# Point mutations in a minibinder against peptidyl-tRNA hydrolase

The target is peptidyl-tRNA hydrolase from Plasmodiophora brassicae: MASSLSSADDPVLQYILVRRDLIQDLHWPIGSVVAQGAHAAVAAIAESYNDEYTSRYLADLGQMRKVVLQVDNDRHLQEFASTLRSRDVRHHVWMERPENIATCLCTAPYPQSMIRPLFAGLRLLR

The starting design is an 88-residue minibinder: QSLKELEDEMYKKYADFYFENRDKGVSARTAAREIAEDAIEKGLSQEFALEVIEDLSAIDGNPATAEDLQWFADLFGELAEEYRREHQ

Folding the sequences together gives this model.
């Protein structure tokens, strides 16, 4: 039968990068961290509203997928934001108020093959 | 070299290996088996190897199911026992 480890066509998905130090050092509750990712994901969709990949992503809500990865801290997050900008990968860096800190970023929807290499060295948020 | 440092180093190598093979059409199971074999040789734990497979499959856009992870855990245990017998 098919492989027990998932294999698939080239799925369209979003990548969310979350500062791990929010949890580890600042002790943000899990609900607050979830809200950060949600904010960034919605913003990234809104800003890419006219993209064909975003239309494909939204056309089948039951198959919607996000990969949530961790970065160490603000500097690590900003390095990724700069890389995404230089590679013309649409994304949104979420600024949380009233703290006025960047907490996470989320890419617009892309086929995983197009942008996965940028994230290959990161770990899932745990 | 601490265990943590070794794990961080090997994760990056396993990620490179996994995605190079997946890009060439090698099955996820075949790539995972080779990672298990190397992890055992390096003295890395089943827990670490499971986390590696979980992370890489998710980043690949095809997250391992509970059944996939159970299959991998069983495989790792079997390979680890074989390794011990061959090196006793």
């Amino acid at each position: 039968m098919a492989s027990s480890l998932s294999s698939a066509d080239d799925p369209v998905l979003q990548y969310i990068l979350v500062r791990r130090d929010l949890i580890q050092d600042l002790h943000w509750p899990i609900g607050s961290v979830v809200a950060q990712g949600a904010h960034a994901a919605v913003a990234a969709i809104a800003e890419s509203y006219n993209d064909e990949y975003t239309s494909r992503y939204l056309a089948d809500l039951g198959q919607m997928r996000k990969v949530v990865l961790q970065v160490d801290n603000d500097r690590h997050l900003q390095e990724f934001a700069s890389t995404l900008r230089s590679r013309d990968v649409r994304h949104h860096v979420w600024m949380e108020r009233p703290e006025n800190i960047a907490t996470c970023l989320c890419t617009a929807p892309y086929p995983q093959s197009m942008i996965r290499p940028l994230f290959a060295g990161l770990r899932l948020l745990r | 070299q601490s265990l943590k440092e070794l794990e961080d180093e090997m994760y990056k190598k396993y990620a490179d290996f996994y995605f190079e093979n997946r890009d060439k059409g090698v099955s996820a199971r075949t790539a995972a088996r080779e990672i298990a074999e190397d992890a055992i040789e390096k003295g890395l734990s089943q827990e670490f190897a499971l986390e590696v497979i979980e992370d890489l499959s998710a980043i690949d856009g095809n997250p391992a199911t509970a059944e996939d992870l159970q299959w991998f855990a069983d495989l790792f245990g079997e390979l680890a026992e074989e390794y011990r017998r061959e090196h006793q």

The site centres on the target's C-terminal stretch, from Q112 to R126. Binder helix 1 meets it through Y11, F19 and D23, while helix 3 sets E51, E54 and D55 against target R123 and R126. Binder I59 touches target Y15, L69 and R116, and the following loop reaches target R65.

All structures and binding outcomes here are computed, not measured. Each mutant is compared with the baseline, the best design so far. Residues belong to the binder unless marked as the target's.

## A64L

A64 lies in the loop after helix 3 and has no stable contact with the target. With leucine here, predicted binding worsens. L64 finds no partner either, while I59 loses its packing on target R116 and D60 forms a salt bridge to that arginine. The extra bulk may disturb the neighbouring end of helix 3.

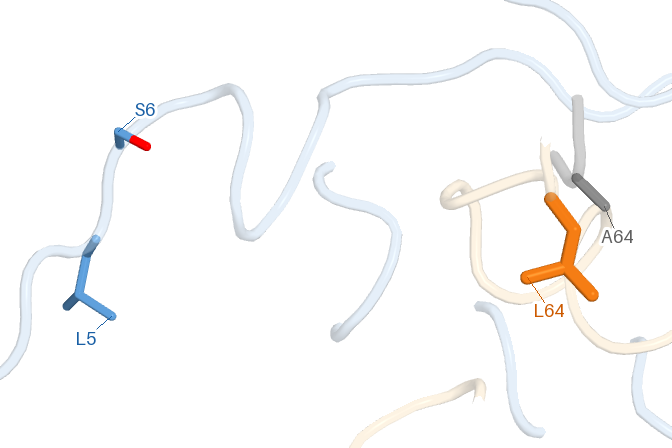
A64L near target L5 and S6, with the old side chain in gray, the new one in orange and target residues in blue. In every panel, a dashed line is a polar contact in that particular model; some don't hold up in repeat predictions, and the text doesn't count them.

## I53V

I53, in helix 3, makes no lasting target contact. Introduced into this binder, the smaller valine is predicted to be neutral. V53 packs on target M1, but a contact at the very tip of a chain probably contributes little. The baseline keeps I53.

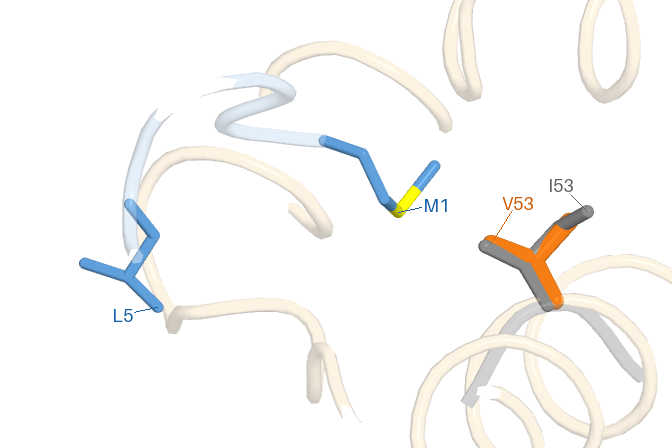
I53V with target M1 and L5.

## F19V

F19, in helix 1, packs against target R116 and A120. It would seem that valine leaves predicted affinity lower. V19 touches target P117 instead, A15 and I59 settle on target A120, and target R116 trades I59 for a salt bridge with D60. A short, branched side chain probably cannot cover the surface that the ring does.

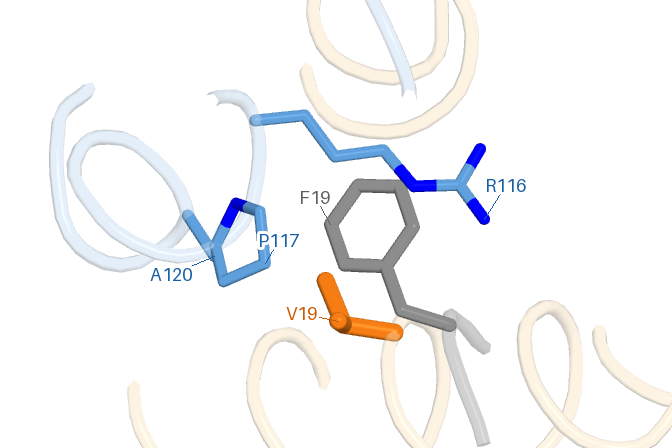
F19V with target R116, P117 and A120.

## A64K

This mutation puts a long, positive side chain at loop residue A64, which has no steady partner. The prediction is a worse binder. K64 gains no contact, the binder shifts on the target, and D60 again replaces I59 at target R116. Since leucine and lysine both cost, size is a likelier cause than charge.

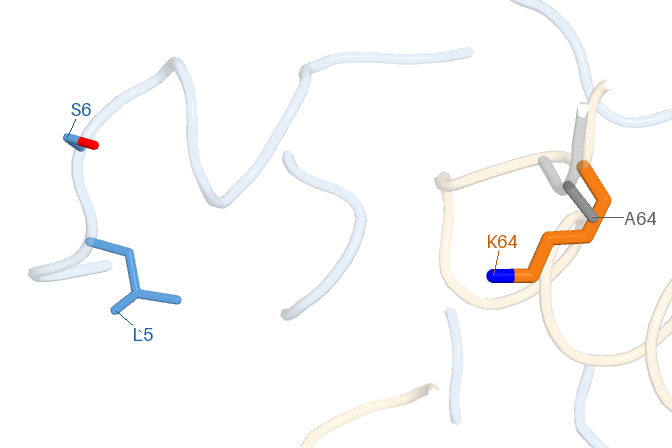
A64K near target L5 and S6.

## P63V

P63 packs on target R65 from the same loop. Under P63V, computed affinity moves downward. The packing is lost, and V63 makes a backbone hydrogen bond to target S4. Proline restricts the backbone and may hold the loop in a shape that suits the target arginine.

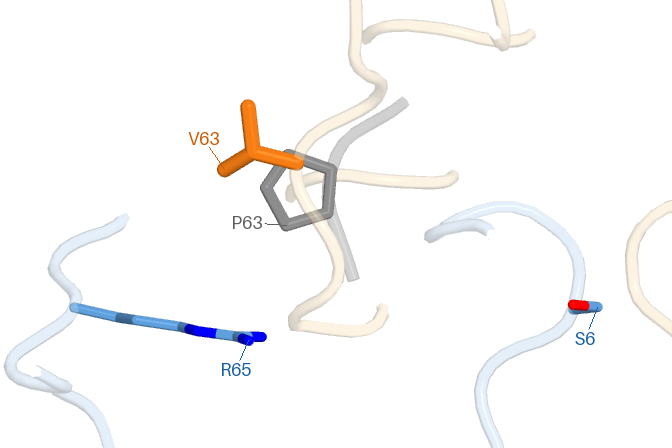
P63V with target S6 and R65.

## E54A

E54, in helix 3, forms a salt bridge with target R126. When alanine takes its place, modelled binding worsens. A54 only grazes target L124 and R126, and packing is also lost between D55 and target R123 and between P63 and target R65. The glutamate appears to help position the helix as well as supply charge.

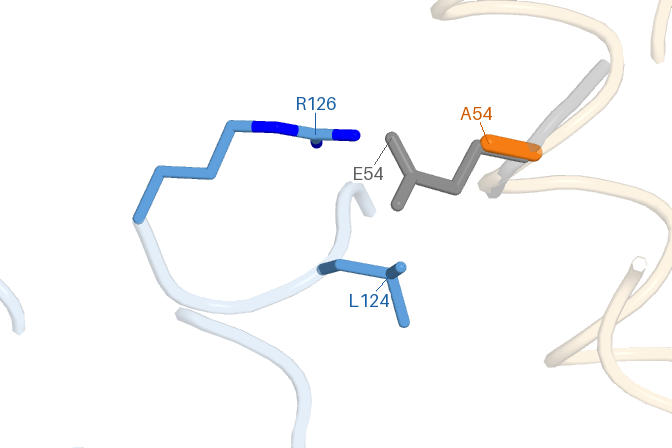
E54A with target L124 and R126.

## D68E

D68, in helix 4, has no persistent target contact. Lengthening it to glutamate is a neutral change for predicted binding. E68 keeps the charge and likewise has no partner, so the baseline stays as it is.

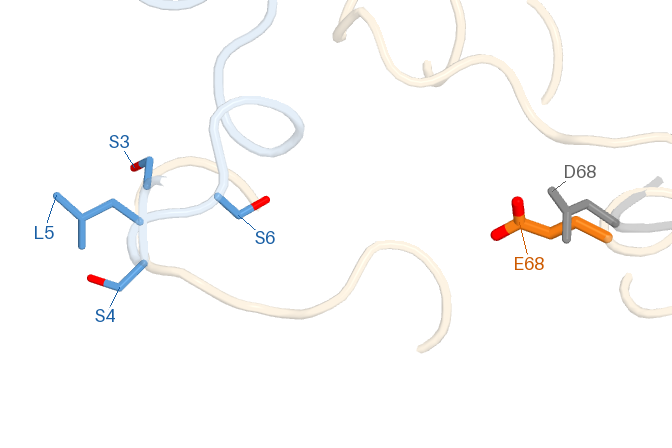
D68E near target S3, S4, L5 and S6.

## F19L

Leucine, larger than valine, now replaces the ring that rests on target R116 and A120. Affinity is expected to end up lower. L19 retains only target A120, which A15 also contacts, and D60 engages target R116 as I59 lets go. Hydrophobicity alone seems insufficient, perhaps because a flat ring lies better along an arginine.

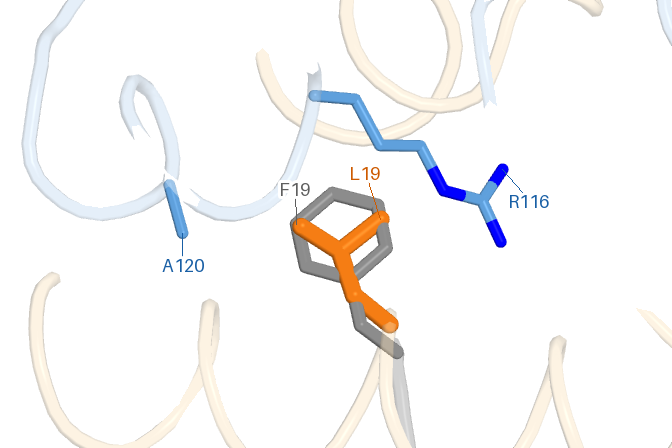
F19L with target R116 and A120.

## E54D

E54D shortens the acid that pairs with target R126. The model marks this mutant as a worse binder. The salt bridge survives, but the binder shifts, and D55 and P63 lose the same packing as in E54A. Together, the two mutants suggest that reach matters along with charge.

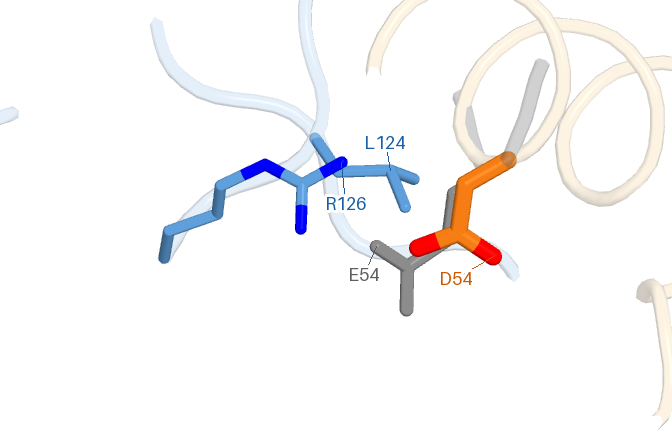
E54D with target L124 and R126.

## K12D

K12, in helix 1, has no steady contact of its own. Under this charge reversal, predicted affinity hardly moves. D12 forms a salt bridge with target R123, and the binder repositions, adding contacts from D8, I59 and D60 while Y11 loses target G121 and L122. Gains and losses plausibly cancel, and K12 is retained.

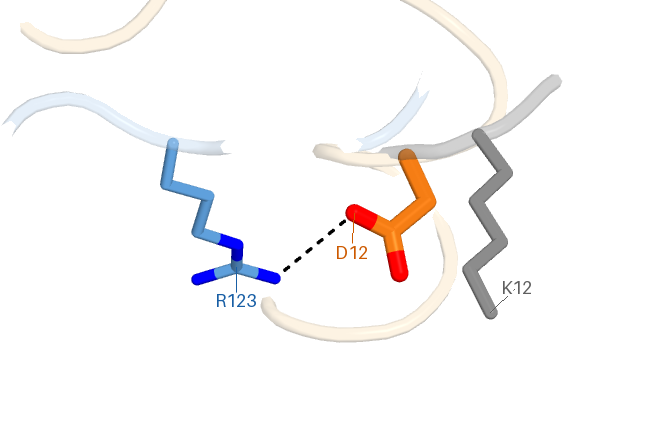
K12D with target R123.

## D60N

D60, at the end of helix 3, makes a backbone hydrogen bond to target Q112. With the uncharged asparagine, predicted binding improves, and this mutant becomes the baseline. N60 merely brushes target Q112 and R116, and Y11 loses its packing on target G121, so the contacts do not explain the gain. One possibility is that an acid here competes with I59 for target R116, as several earlier mutants suggest.

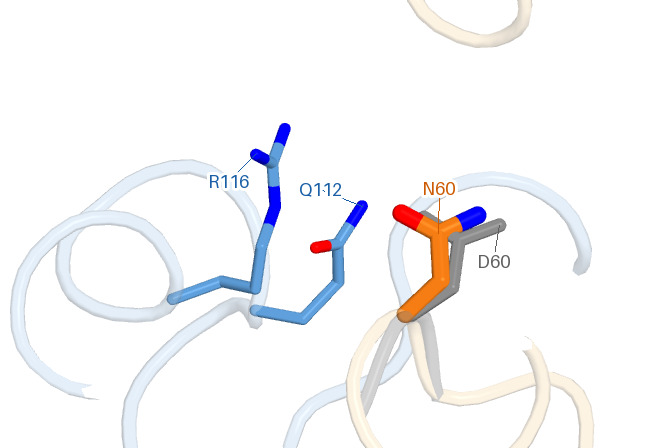
D60N with target Q112 and R116.

## F19L with N60 in place

F19 still packs on target R116 and A120 in the new baseline. Introduced here, leucine is a large setback for computed binding. L19 and A15 contact target A120, while target R116 leaves I59 for N60. The preference for phenylalanine therefore holds with either residue at position 60.

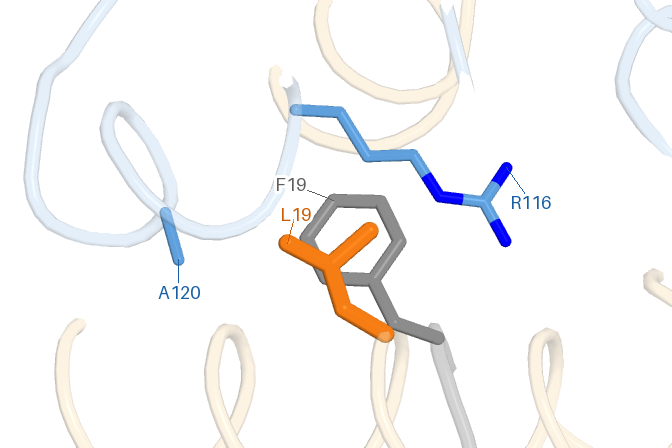
F19L in the N60 background, with target R116 and A120.

## A15L

A15 sits between Y11 and F19 on helix 1, just within reach of target A120. Leucine leaves predicted affinity far lower. L15 makes no stable contact, and the binder is displaced. Y11 loses its hydrogen bond to target L122, F19 its packing on target A120, and E51 its salt bridge to target R123. New contacts from I59, N60 and N62 do not compensate, and the likely cause is a lack of room.

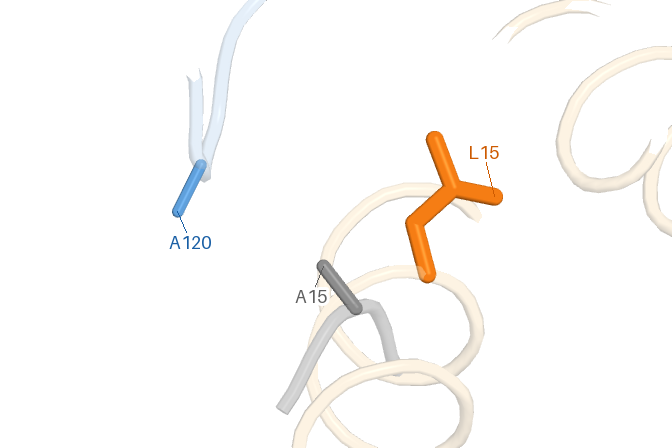
A15L with target A120.

## N60Y

N60 lightly touches target Q112 and R116. With tyrosine, the prediction is a neutral change. Y60 packs on target R116 and Y11 regains target G121, without net benefit. Two very different uncharged residues perform alike, which fits the idea that removing the acid is what helps. N60 stays.

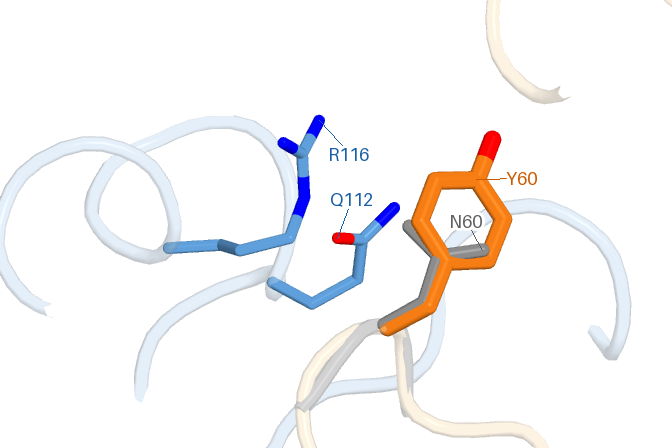
N60Y with target Q112 and R116.

## R22I

R22, in helix 1, has no regular contact with the target. Under R22I, modelled affinity moves upward, and the mutation joins D60N in the baseline. I22 makes no target contact either, but Y11 recovers target G121, I53 packs on target L5, and N62 hydrogen bonds to the backbone of target D9. The effect appears indirect, perhaps through better packing within the binder or less positive charge facing an arginine-rich site.

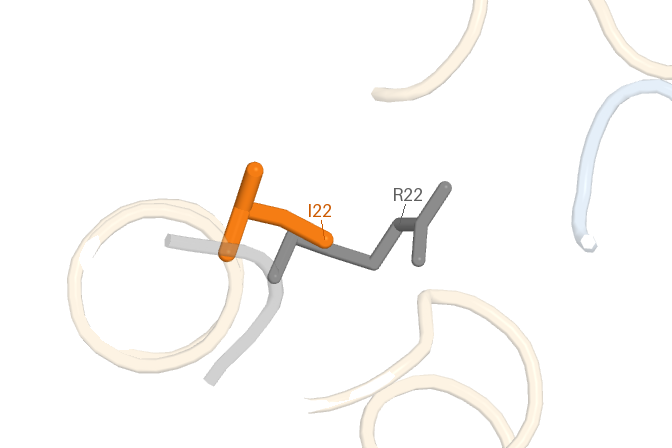
R22I, with no target residue close enough to be shown.

## D55E

D55, in helix 3, forms salt bridges with target R123 and R126, packs on target R123 and L124, and hydrogen bonds to the backbone of the latter. With glutamate, predicted binding worsens. E55 keeps everything except the packing on target R123, but Y11 loses target G121 and L122, despite new contacts from I59, N60 and N62. The longer side chain may push this target segment away from helix 1.

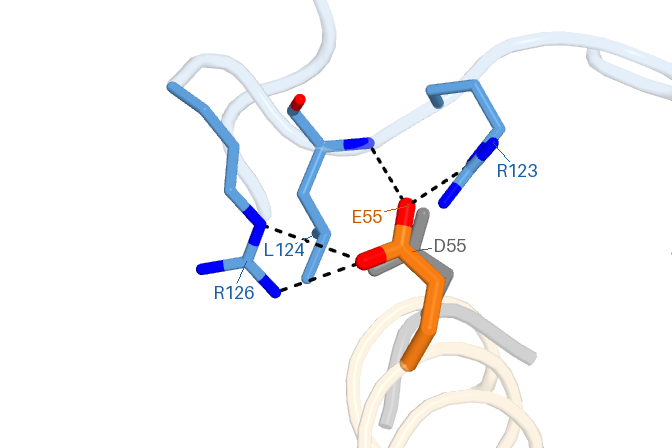
D55E with target R123, L124 and R126.

## K13E

K13, in helix 1, does not engage the target. Reversing its charge is computed to be neutral, and K13 is kept. E13 has no contact either, and the result suggests that the binder's net charge alone has little influence.

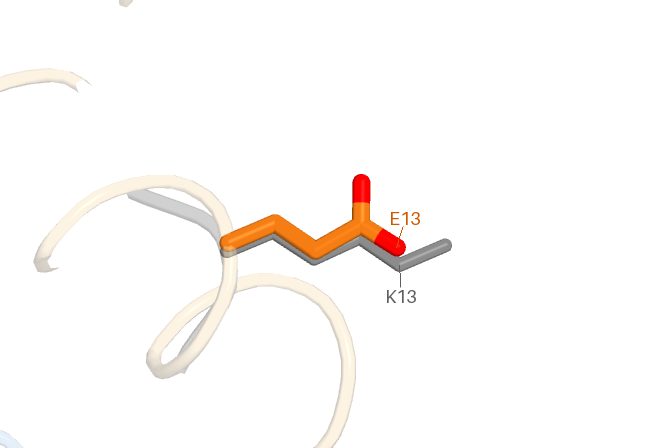
K13E, with no target residue near enough to appear.

## Y11W

Y11 packs along target G121, L122 and R123 and hydrogen bonds to the backbone of target L122. It would seem that tryptophan leaves predicted affinity much lower. W11 retains only target R123, which loses its packing and salt bridge with D55 and pairs with D8 instead. The larger ring, lacking a hydroxyl, probably fits this loop poorly and diverts the arginine.

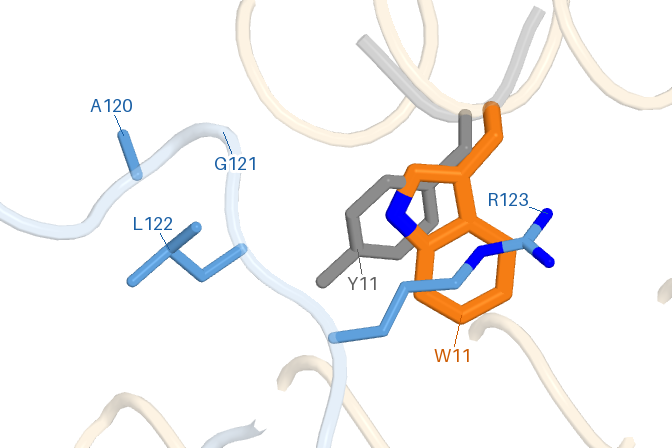
Y11W with target A120, G121, L122 and R123.

## The final design

The best design carries R22I and D60N: QSLKELEDEMYKKYADFYFENIDKGVSARTAAREIAEDAIEKGLSQEFALEVIEDLSAINGNPATAEDLQWFADLFGELAEEYRREHQ

It is predicted to bind far better than the starting design, and its interface is modelled with confidence. The original contacts remain, apart from that of D60, and the target's N-terminal segment now joins in. A28, R29, I53, A64, D68 and W71 pack on target L5, while N62, P63 and D68 make hydrogen bonds along the same segment.

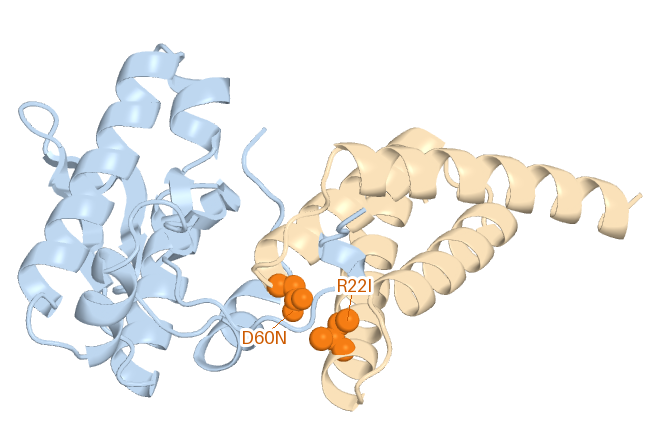
The final complex, with the target in pale blue, the binder in pale orange and the mutated side chains as orange spheres.

## What the target wants from a binder

On helix 1, the predictions favor tyrosine at 11 against target G121 to R123, a small residue at 15, and phenylalanine at 19 across target R116 and A120. On helix 3, they favor acids of the appropriate length facing target R123 and R126, with glutamate at 54 and aspartate at 55. E51, D23 and I59 also support the modelled interface but are not varied here.

Around the loop, the predictions favor an uncharged residue at 60, proline at 63 and alanine at 64. Away from the contact surface, isoleucine is preferred to arginine at 22. The changes to avoid are added bulk at 11, 15 or 64, a smaller aliphatic residue at 19, and resizing the acids at 54 and 55. A new salt bridge is no guarantee of better predicted binding, since here it repeatedly comes at the expense of existing packing.